Interviewer: The target is a YCII-related domain-containing protein from a Myxococcales bacterium: MADFMFLYRASAEANQRAMGTPEAARASMQAFMTWIQELERKGHVKDYGQPLDRAGKVVRGPGVATDGPFTELKDLVLGFTLIQAESLEEAARLAEGCPMLQGEASVEVRPIAQANY

The starting nanobody, numbered sequentially along its chain, is: EVQLLESGGGLVQAGDSLRLSCAASGRLFGMFDMGWFRQAPGKEREFVAAISRSDESTYYADSVKGRFTISRDNAKNTVYLQMNSLKPEDTAIYYCAAGFTNGPNLELWEKYVMYWGQGTQVTVSS

Modelled complex:
Amino acid sequence: MADFMFLYRASAEANQRAMGTPEAARASMQAFMTWIQELERKGHVKDYGQPLDRAGKVVRGPGVATDGPFTELKDLVLGFTLIQAESLEEAARLAEGCPMLQGEASVEVRPIAQANY
Amino acid sequence: EVQLLESGGGLVQAGDSLRLSCAASGRLFGMFDMGWFRQAPGKEREFVAAISRSDESTYYADSVKGRFTISRDNAKNTVYLQMNSLKPEDTAIYYCAAGFTNGPNLELWEKYVMYWGQGTQVTVSS
């Protein structure tokens, strides 16, 4: 088993459609919970992660910070989950079931780097 | 699936304190904003207190500010409500709630609640 990060990404507009009313937010969260619990049942969830707020800062050096998330991309990281799988290919297949994909979001799958010896 | 179970309610005198606990089942507790609502006889359910999942910021109804304190212990999957200086008007069924808001405005929080506890009775006699 190796470790992978799922990074959930969507535009502000797609996130507003999925989460911008109480009814949509509940439906989106319920679908996500069903999916992630299935991954847990299969032994793939190492850490459920956290949803991330829209607010943030980008720090580029001492005393050099700007408000907001990293804005050079059209989308934002909305949250993360730590996954274990046999390979990157398996981790990507697991991510294909994410219900956020139906809402114009994406799951970026990144291997956790191993320390050099 | 999250199940919420409240405890710590009871009958007390005005001026007394009580501590309510809400134990959550499941490993997903840390993903939710947690809160307390109450419903007095003949009244609609009303917001009491909430604690954010992200930075543990706390929010209170005006009627309980300075008297009630909400806290959470993510390692124990438990949220607490410390209720000091209790008044007869605090008499109600207290419900634990778990939800996920997409912003800082907890005034609409009840509509974002995904899971409710069964409630625990608090009765404050004069």

Designer: All structures and mutation effects here are computed predictions, not measurements.

Interviewer: What would you expect M31I/R53W/F100W to do to binding?

Designer: Probably weaken it greatly. In the starting binder, Met31 in CDR1 touches the target's Phe32, Met33 and Tyr48, Arg53 in CDR2 touches Pro51, and Phe100 in CDR3 lies against Met19, Met29 and Pro51. The mutant has no reliable pose. Branching or extra bulk may fit this hydrophobic surface poorly, but no single mutation can be blamed.

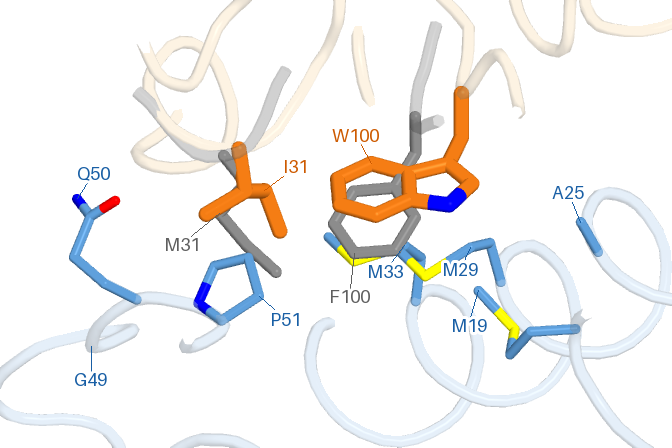
M31I and F100W near target Met19, Met29, Met33 and Pro51, with old side chains gray, new ones orange and target residues blue. Only one of the repeated predictions is pictured each time, with dashes for its possible hydrogen bonds; a bond that most other predictions lack is treated as absent in the text.

Interviewer: Is F100M/N102D/Y112A likely to hurt the interaction?

Designer: Yes, it likely hurts badly, and the binder cannot be placed with confidence. These CDR3 mutations remove the ring at 100, add a charge where Asn102 meets target Met19, and strip away the tyrosine covering target Thr21, Pro22 and Ala25. Losing that aromatic surface is a plausible cause.

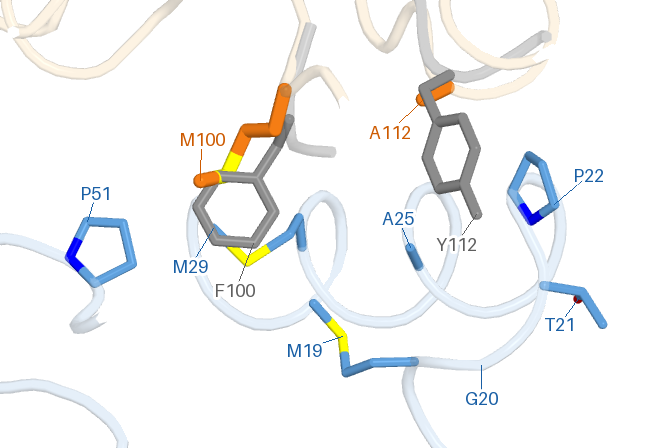
F100M and Y112A near target Met19, Pro22, Ala25 and Met29.

Interviewer: Would N102Y alone bind any differently from the starting design?

Designer: No, essentially no differently in the prediction. Tyrosine touches target Met19 just as asparagine does, so the larger ring finds no new partner. Elsewhere, the binder's Met31 loses touch with target Phe32.

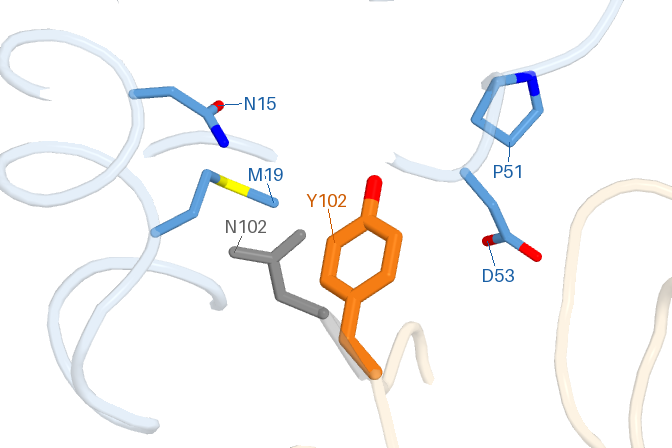
N102Y near target Asn15, Met19, Pro51 and Asp53.

Interviewer: What should L28F/M31F/N102Y do to binding?

Designer: Probably strengthen it, making this the best design so far. In CDR1, Phe28 keeps leucine's contacts with target Met33, Gln37 and Tyr48 and adds Ile36. Phe31 keeps target Phe32 and Tyr48, gives up Met33, and reaches Met29, Gly49 and Pro51. Tyr102 now extends to target Asp53 and Arg54, while the binder's Arg53 leaves Pro51.

Since N102Y alone changes little, I infer that the phenylalanines matter, perhaps by covering the hydrophobic patch more fully, though the three mutations may cooperate.

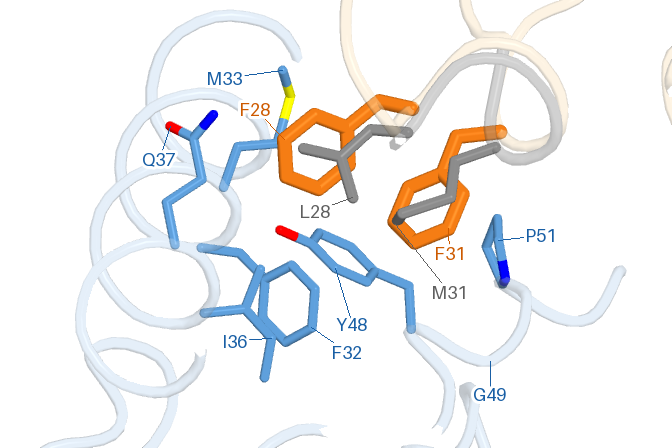
L28F and M31F near target Phe32, Met33, Ile36, Tyr48 and Pro51.

Interviewer: Building on that, is R27H/R53M/Y102T likely to hurt?

Designer: Yes, the predicted damage is severe, with no dependable pose. In the best design so far, Arg27 in CDR1 forms a salt bridge with target Glu40, and the binder's Arg53 forms one with target Asp53. Methionine and a mostly neutral histidine cannot replace those charges, and threonine lacks the reach of Tyr102. Any of these losses could contribute.

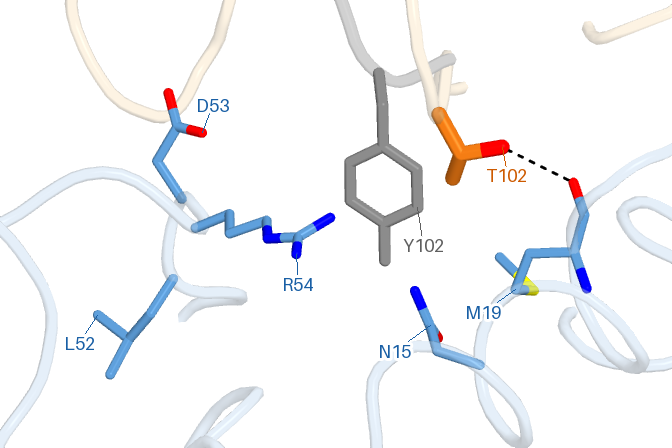
Y102T near target Met19, Asp53 and Arg54.

Interviewer: Would R27I bind any differently from the best design so far?

Designer: Yes, more weakly, by prediction. Arginine pairs with target Glu40 and rests against Tyr48, whereas isoleucine makes no lasting contact. The binder's Phe31 gains Met33, but Phe28 loses Ile36, Tyr102 loses Arg54, and the salt bridge to target Asp53 disappears. The long, charged side chain seems to help seat the whole binder.

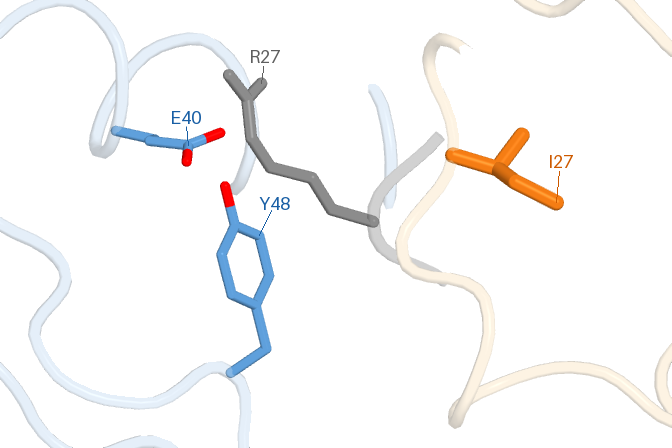
R27I near target Glu40 and Tyr48.

Interviewer: What do you expect Y112W to do to binding?

Designer: Probably nothing, so the tyrosine stays. Tryptophan still covers target Thr21, Pro22 and Ala25, and exchanges a hydrogen bond to the Gly20 backbone for packing against Met19 and Gly20. The binder's Val113 gains a backbone hydrogen bond to Arg26, but Phe100 loses Met19 and Pro51, and Tyr102 loses Asp53. Gains and losses appear to cancel.

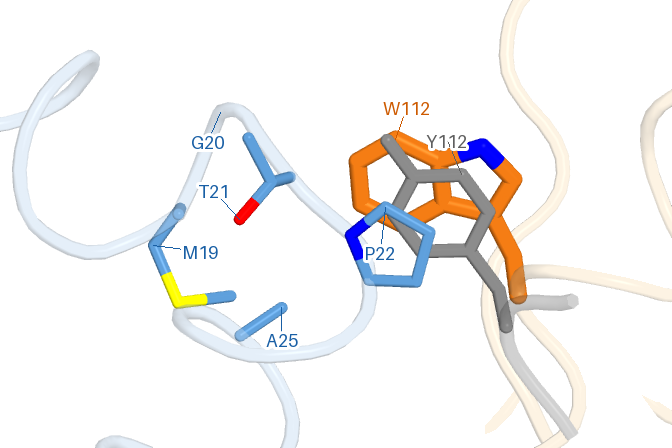
Y112W near target Met19, Gly20, Thr21, Pro22 and Ala25.

Interviewer: Is R27H/F31L/K111M likely to harm the interaction?

Designer: Yes, it likely harms it greatly, and no convincing complex emerges. The mutant gives up the arginine that pairs with target Glu40, the ring lying between target Met29 and Tyr48, and Lys111 in CDR3, which touches Pro22 and hydrogen-bonds through its backbone to Arg26. Their separate effects are unresolved.

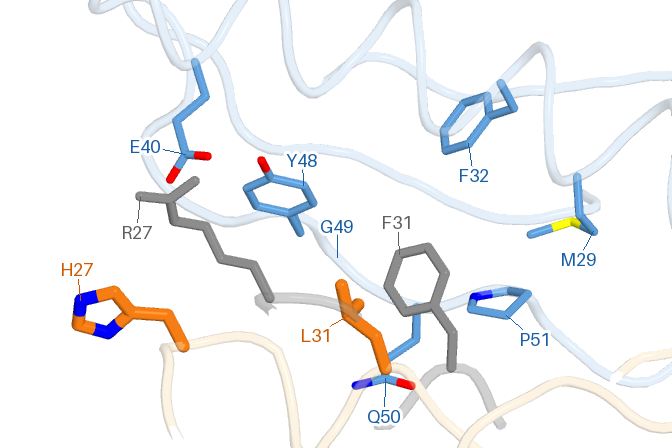
R27H and F31L near target Met29, Phe32, Glu40 and Tyr48.

Interviewer: Would K111W by itself change how the binder holds the target?

Designer: Yes, it is predicted to bind far more weakly, with no trustworthy pose. Tryptophan could in principle keep lysine's backbone bond to target Arg26, so the old contacts don't explain this well. A bulky ring may crowd target Pro22 or reshape CDR3.

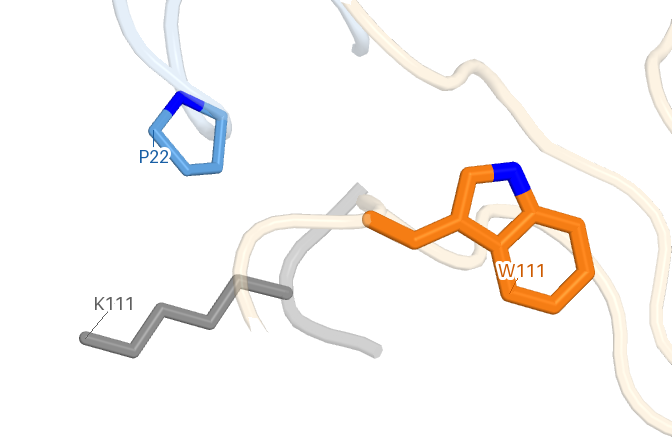
K111W, laid onto the earlier design's pose, near target Pro22.

Interviewer: What would F31E do to the strength of binding?

Designer: Probably weaken it drastically, as the modelled binder finds no settled position. Phe31 sits among target Met29, Phe32, Tyr48, Gly49 and Pro51. Glutamate would put a charge in that largely nonpolar site, presumably shedding water without finding a compensating partner.

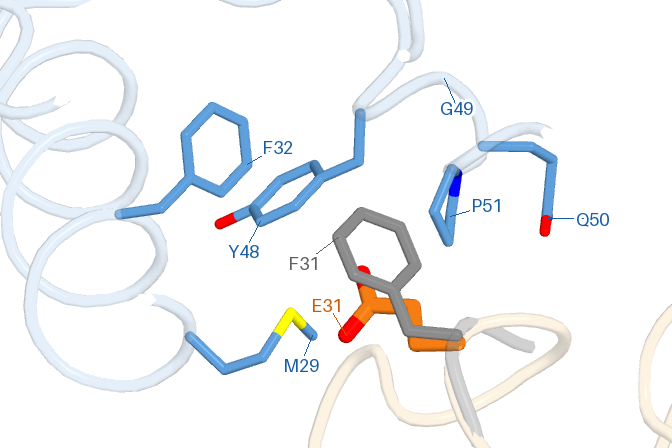
F31E, laid onto the earlier design's pose, near target Met29, Phe32, Tyr48 and Pro51.

Interviewer: Is F28P likely to hurt?

Designer: Yes, it likely does. Proline keeps only target Tyr48, giving up Met33, Ile36 and Gln37. The binder's Phe31 picks up Met33, but Arg27 no longer packs against Glu40, and both Arg53 and Tyr102 lose target Asp53. Proline is probably too short to reach the target helix, and may also constrain CDR1.

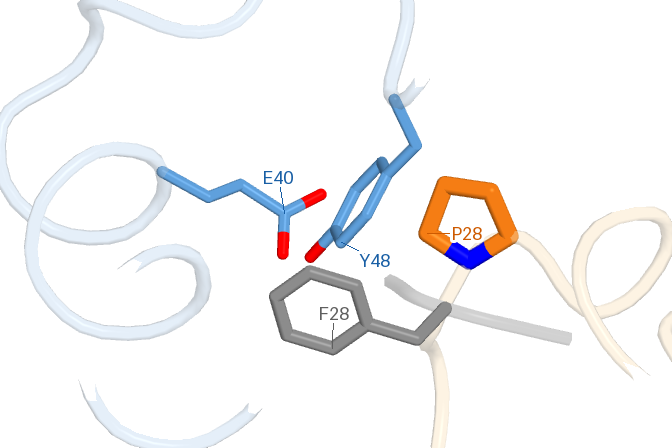
F28P near target Glu40 and Tyr48, with the old binder laid onto the new pose.

Interviewer: Would F28Y/Y112M/M114E bind any differently?

Designer: Yes, far more weakly in the prediction, which leaves the pose uncertain. The mutant adds a hydroxyl near target Met33 and Ile36, removes the ring over Pro22 and its bond to Gly20, and places a charge where Met114 in CDR3 meets target Arg26, Met29 and Gln30. I can't tell which matters most.

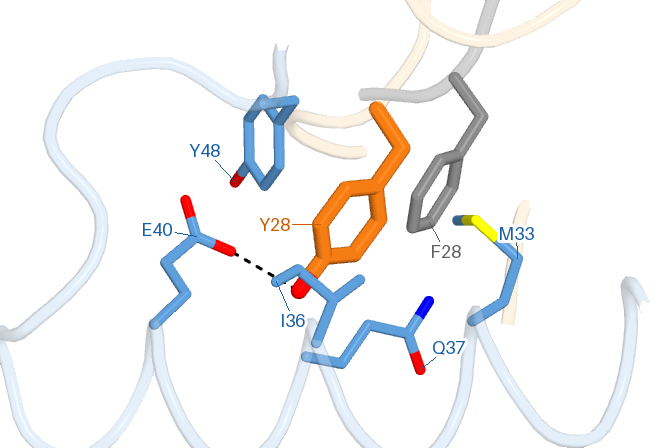
F28Y near target Met33, Ile36, Gln37 and Tyr48.

Interviewer: What effect on binding do you expect from R27H/R53I/F100G?

Designer: Probably a sharp weakening, without a credible pose. The arginines that pair with target Glu40 and Asp53 are gone, and glycine leaves no side chain to cover target Met19, Met29 and Pro51. Charge pairing and hydrophobic packing are removed together, so neither can be singled out.

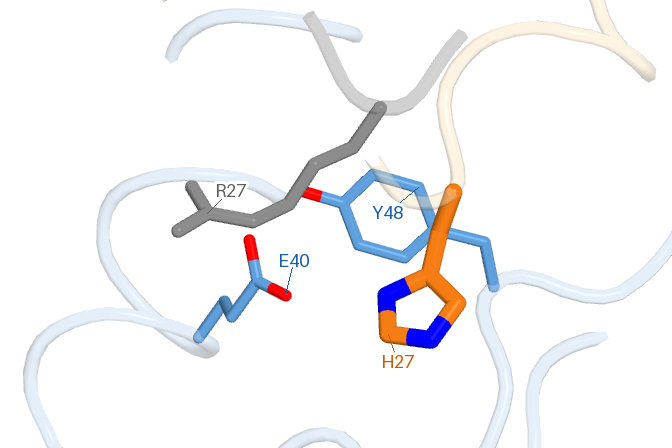
R27H near target Glu40 and Tyr48.

Interviewer: Is F31L/F100W/Y102T likely to hurt the interaction?

Designer: Yes, it likely hurts a great deal. Leu31 touches only target Met33 and Tyr48, much less than phenylalanine covers. Trp100 keeps Met29 and Pro51 but loses Met19, and Thr102 makes no persistent contact. The salt bridge to target Asp53 also goes, as does the contact between the binder's Tyr112 and Thr21. The interface thins throughout, suggesting that hydrophobic side chains also need the appropriate shape.

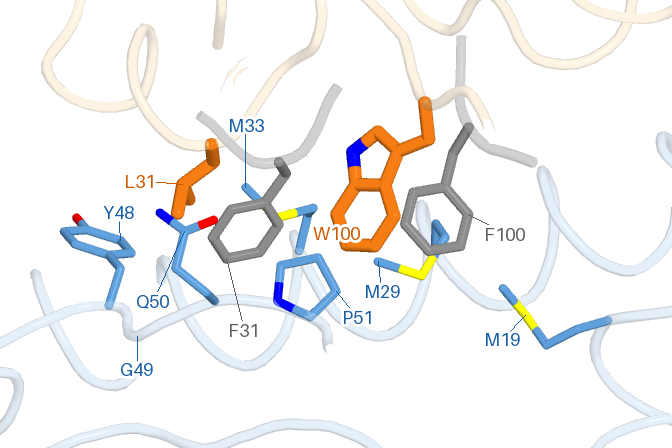
F31L and F100W near target Met19, Met29, Met33, Tyr48 and Pro51.

Interviewer: Would M114Q bind any differently from the best design so far?

Designer: Yes, more strongly, by prediction, so it is carried forward. Methionine touches target Arg26, Met29 and Gln30, while glutamine keeps only Arg26. The contacts therefore don't explain the gain. A neutral, polar amide may simply suit the surroundings of an arginine better.

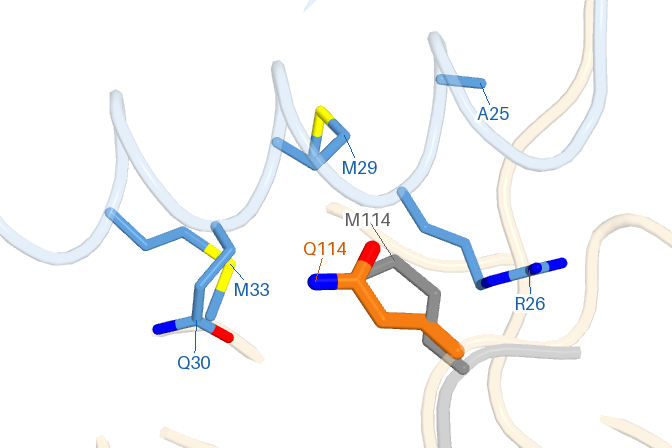
M114Q near target Arg26, Met29 and Gln30.

Interviewer: What should G30P/W109F/K111D do to binding on top of that?

Designer: Probably strengthen it, and all three mutations are kept. Position 30 in CDR1 only grazes target Gln50 before and after, and position 109 in CDR3 stays essentially clear of the target. Asp111 loses Pro22 but keeps the backbone bond to Arg26. Elsewhere, the binder's Ser54 gains a hydrogen bond to target Asp53, Tyr102 trades Asp53 for Gln16 and Gly20, and Phe31 loses target Phe32.

The benefit may be indirect. Proline could stiffen CDR1, or aspartate could suit the positive charge of Arg26, but neither idea is tested separately.

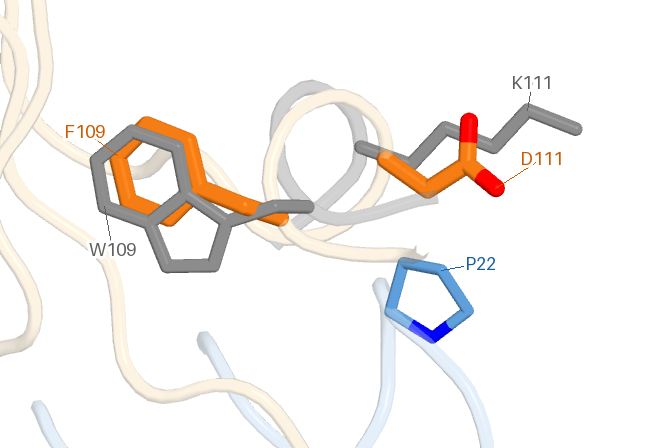
W109F and K111D, shown with target Pro22.

Interviewer: Is F28G/P104T/Y112L likely to hurt that design?

Designer: Yes, it likely hurts severely, and the placement becomes unreliable. Glycine removes the ring against target Met33, Ile36, Gln37 and Tyr48. Leucine cannot make tyrosine's hydrogen bond to Gly20 or offer a flat face to Pro22. Pro104 only brushes target Arg54, though replacing it might loosen CDR3.

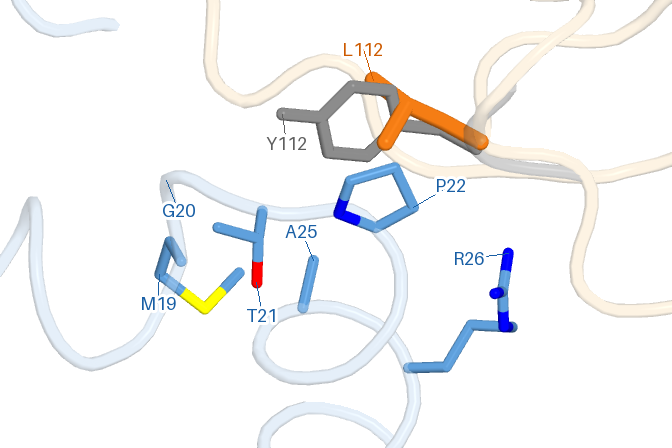
Y112L, laid onto the earlier design's pose, near target Gly20, Thr21, Pro22 and Ala25.

Interviewer: Which design comes out best overall?

Designer: The one carrying L28F/G30P/M31F/N102Y/W109F/K111D/M114Q, which has a confidently modelled interface and is predicted to bind far better than the start: EVQLLESGGGLVQAGDSLRLSCAASGRFFPFFDMGWFRQAPGKEREFVAAISRSDESTYYADSVKGRFTISRDNAKNTVYLQMNSLKPEDTAIYYCAAGFTYGPNLELFEDYVQYWGQGTQVTVSS

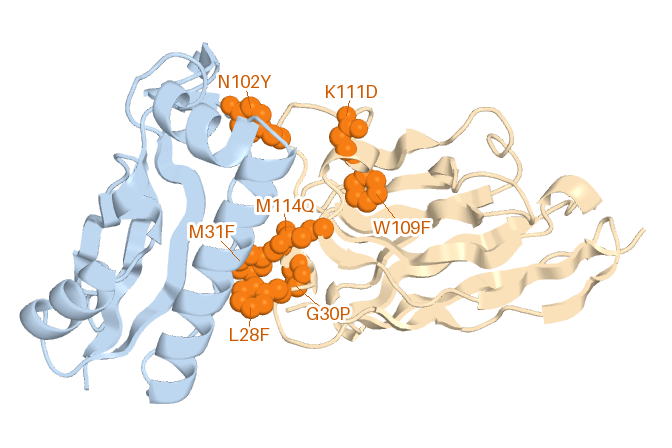
The final complex, with the target pale blue, the binder pale orange and the side chains that differ from the start as orange spheres.

Interviewer: What does this target want from a binder?

Designer: The predictions favor aromatic rings across its hydrophobic face. The binder's Phe28 covers target Met33, Ile36 and Tyr48, Phe31 lies among Met29, Tyr48 and Pro51, and Phe100 spans Met19, Met29 and Pro51. Position 112 takes tyrosine or tryptophan over target Pro22 about equally well. Tyr102 adds contact around Met19, though it brings no gain alone.

Around that core, they favor charged and polar partners. The binder's Arg27 pairs with target Glu40, and its Arg53 and Ser54 engage target Asp53, although position 53 is never changed alone. Target Arg26 receives backbone hydrogen bonds from Asp111 and Val113, and in the final model Gln114 bonds to its backbone while the binder's Tyr115 bonds to Gln30.

The clearest things to avoid, judging by single mutations, are a charge like glutamate at 31, tryptophan at 111, proline at 28, and replacing Arg27 with a short hydrophobic residue. Mutants that remove several rings or salt bridges together are also predicted to bind far more weakly.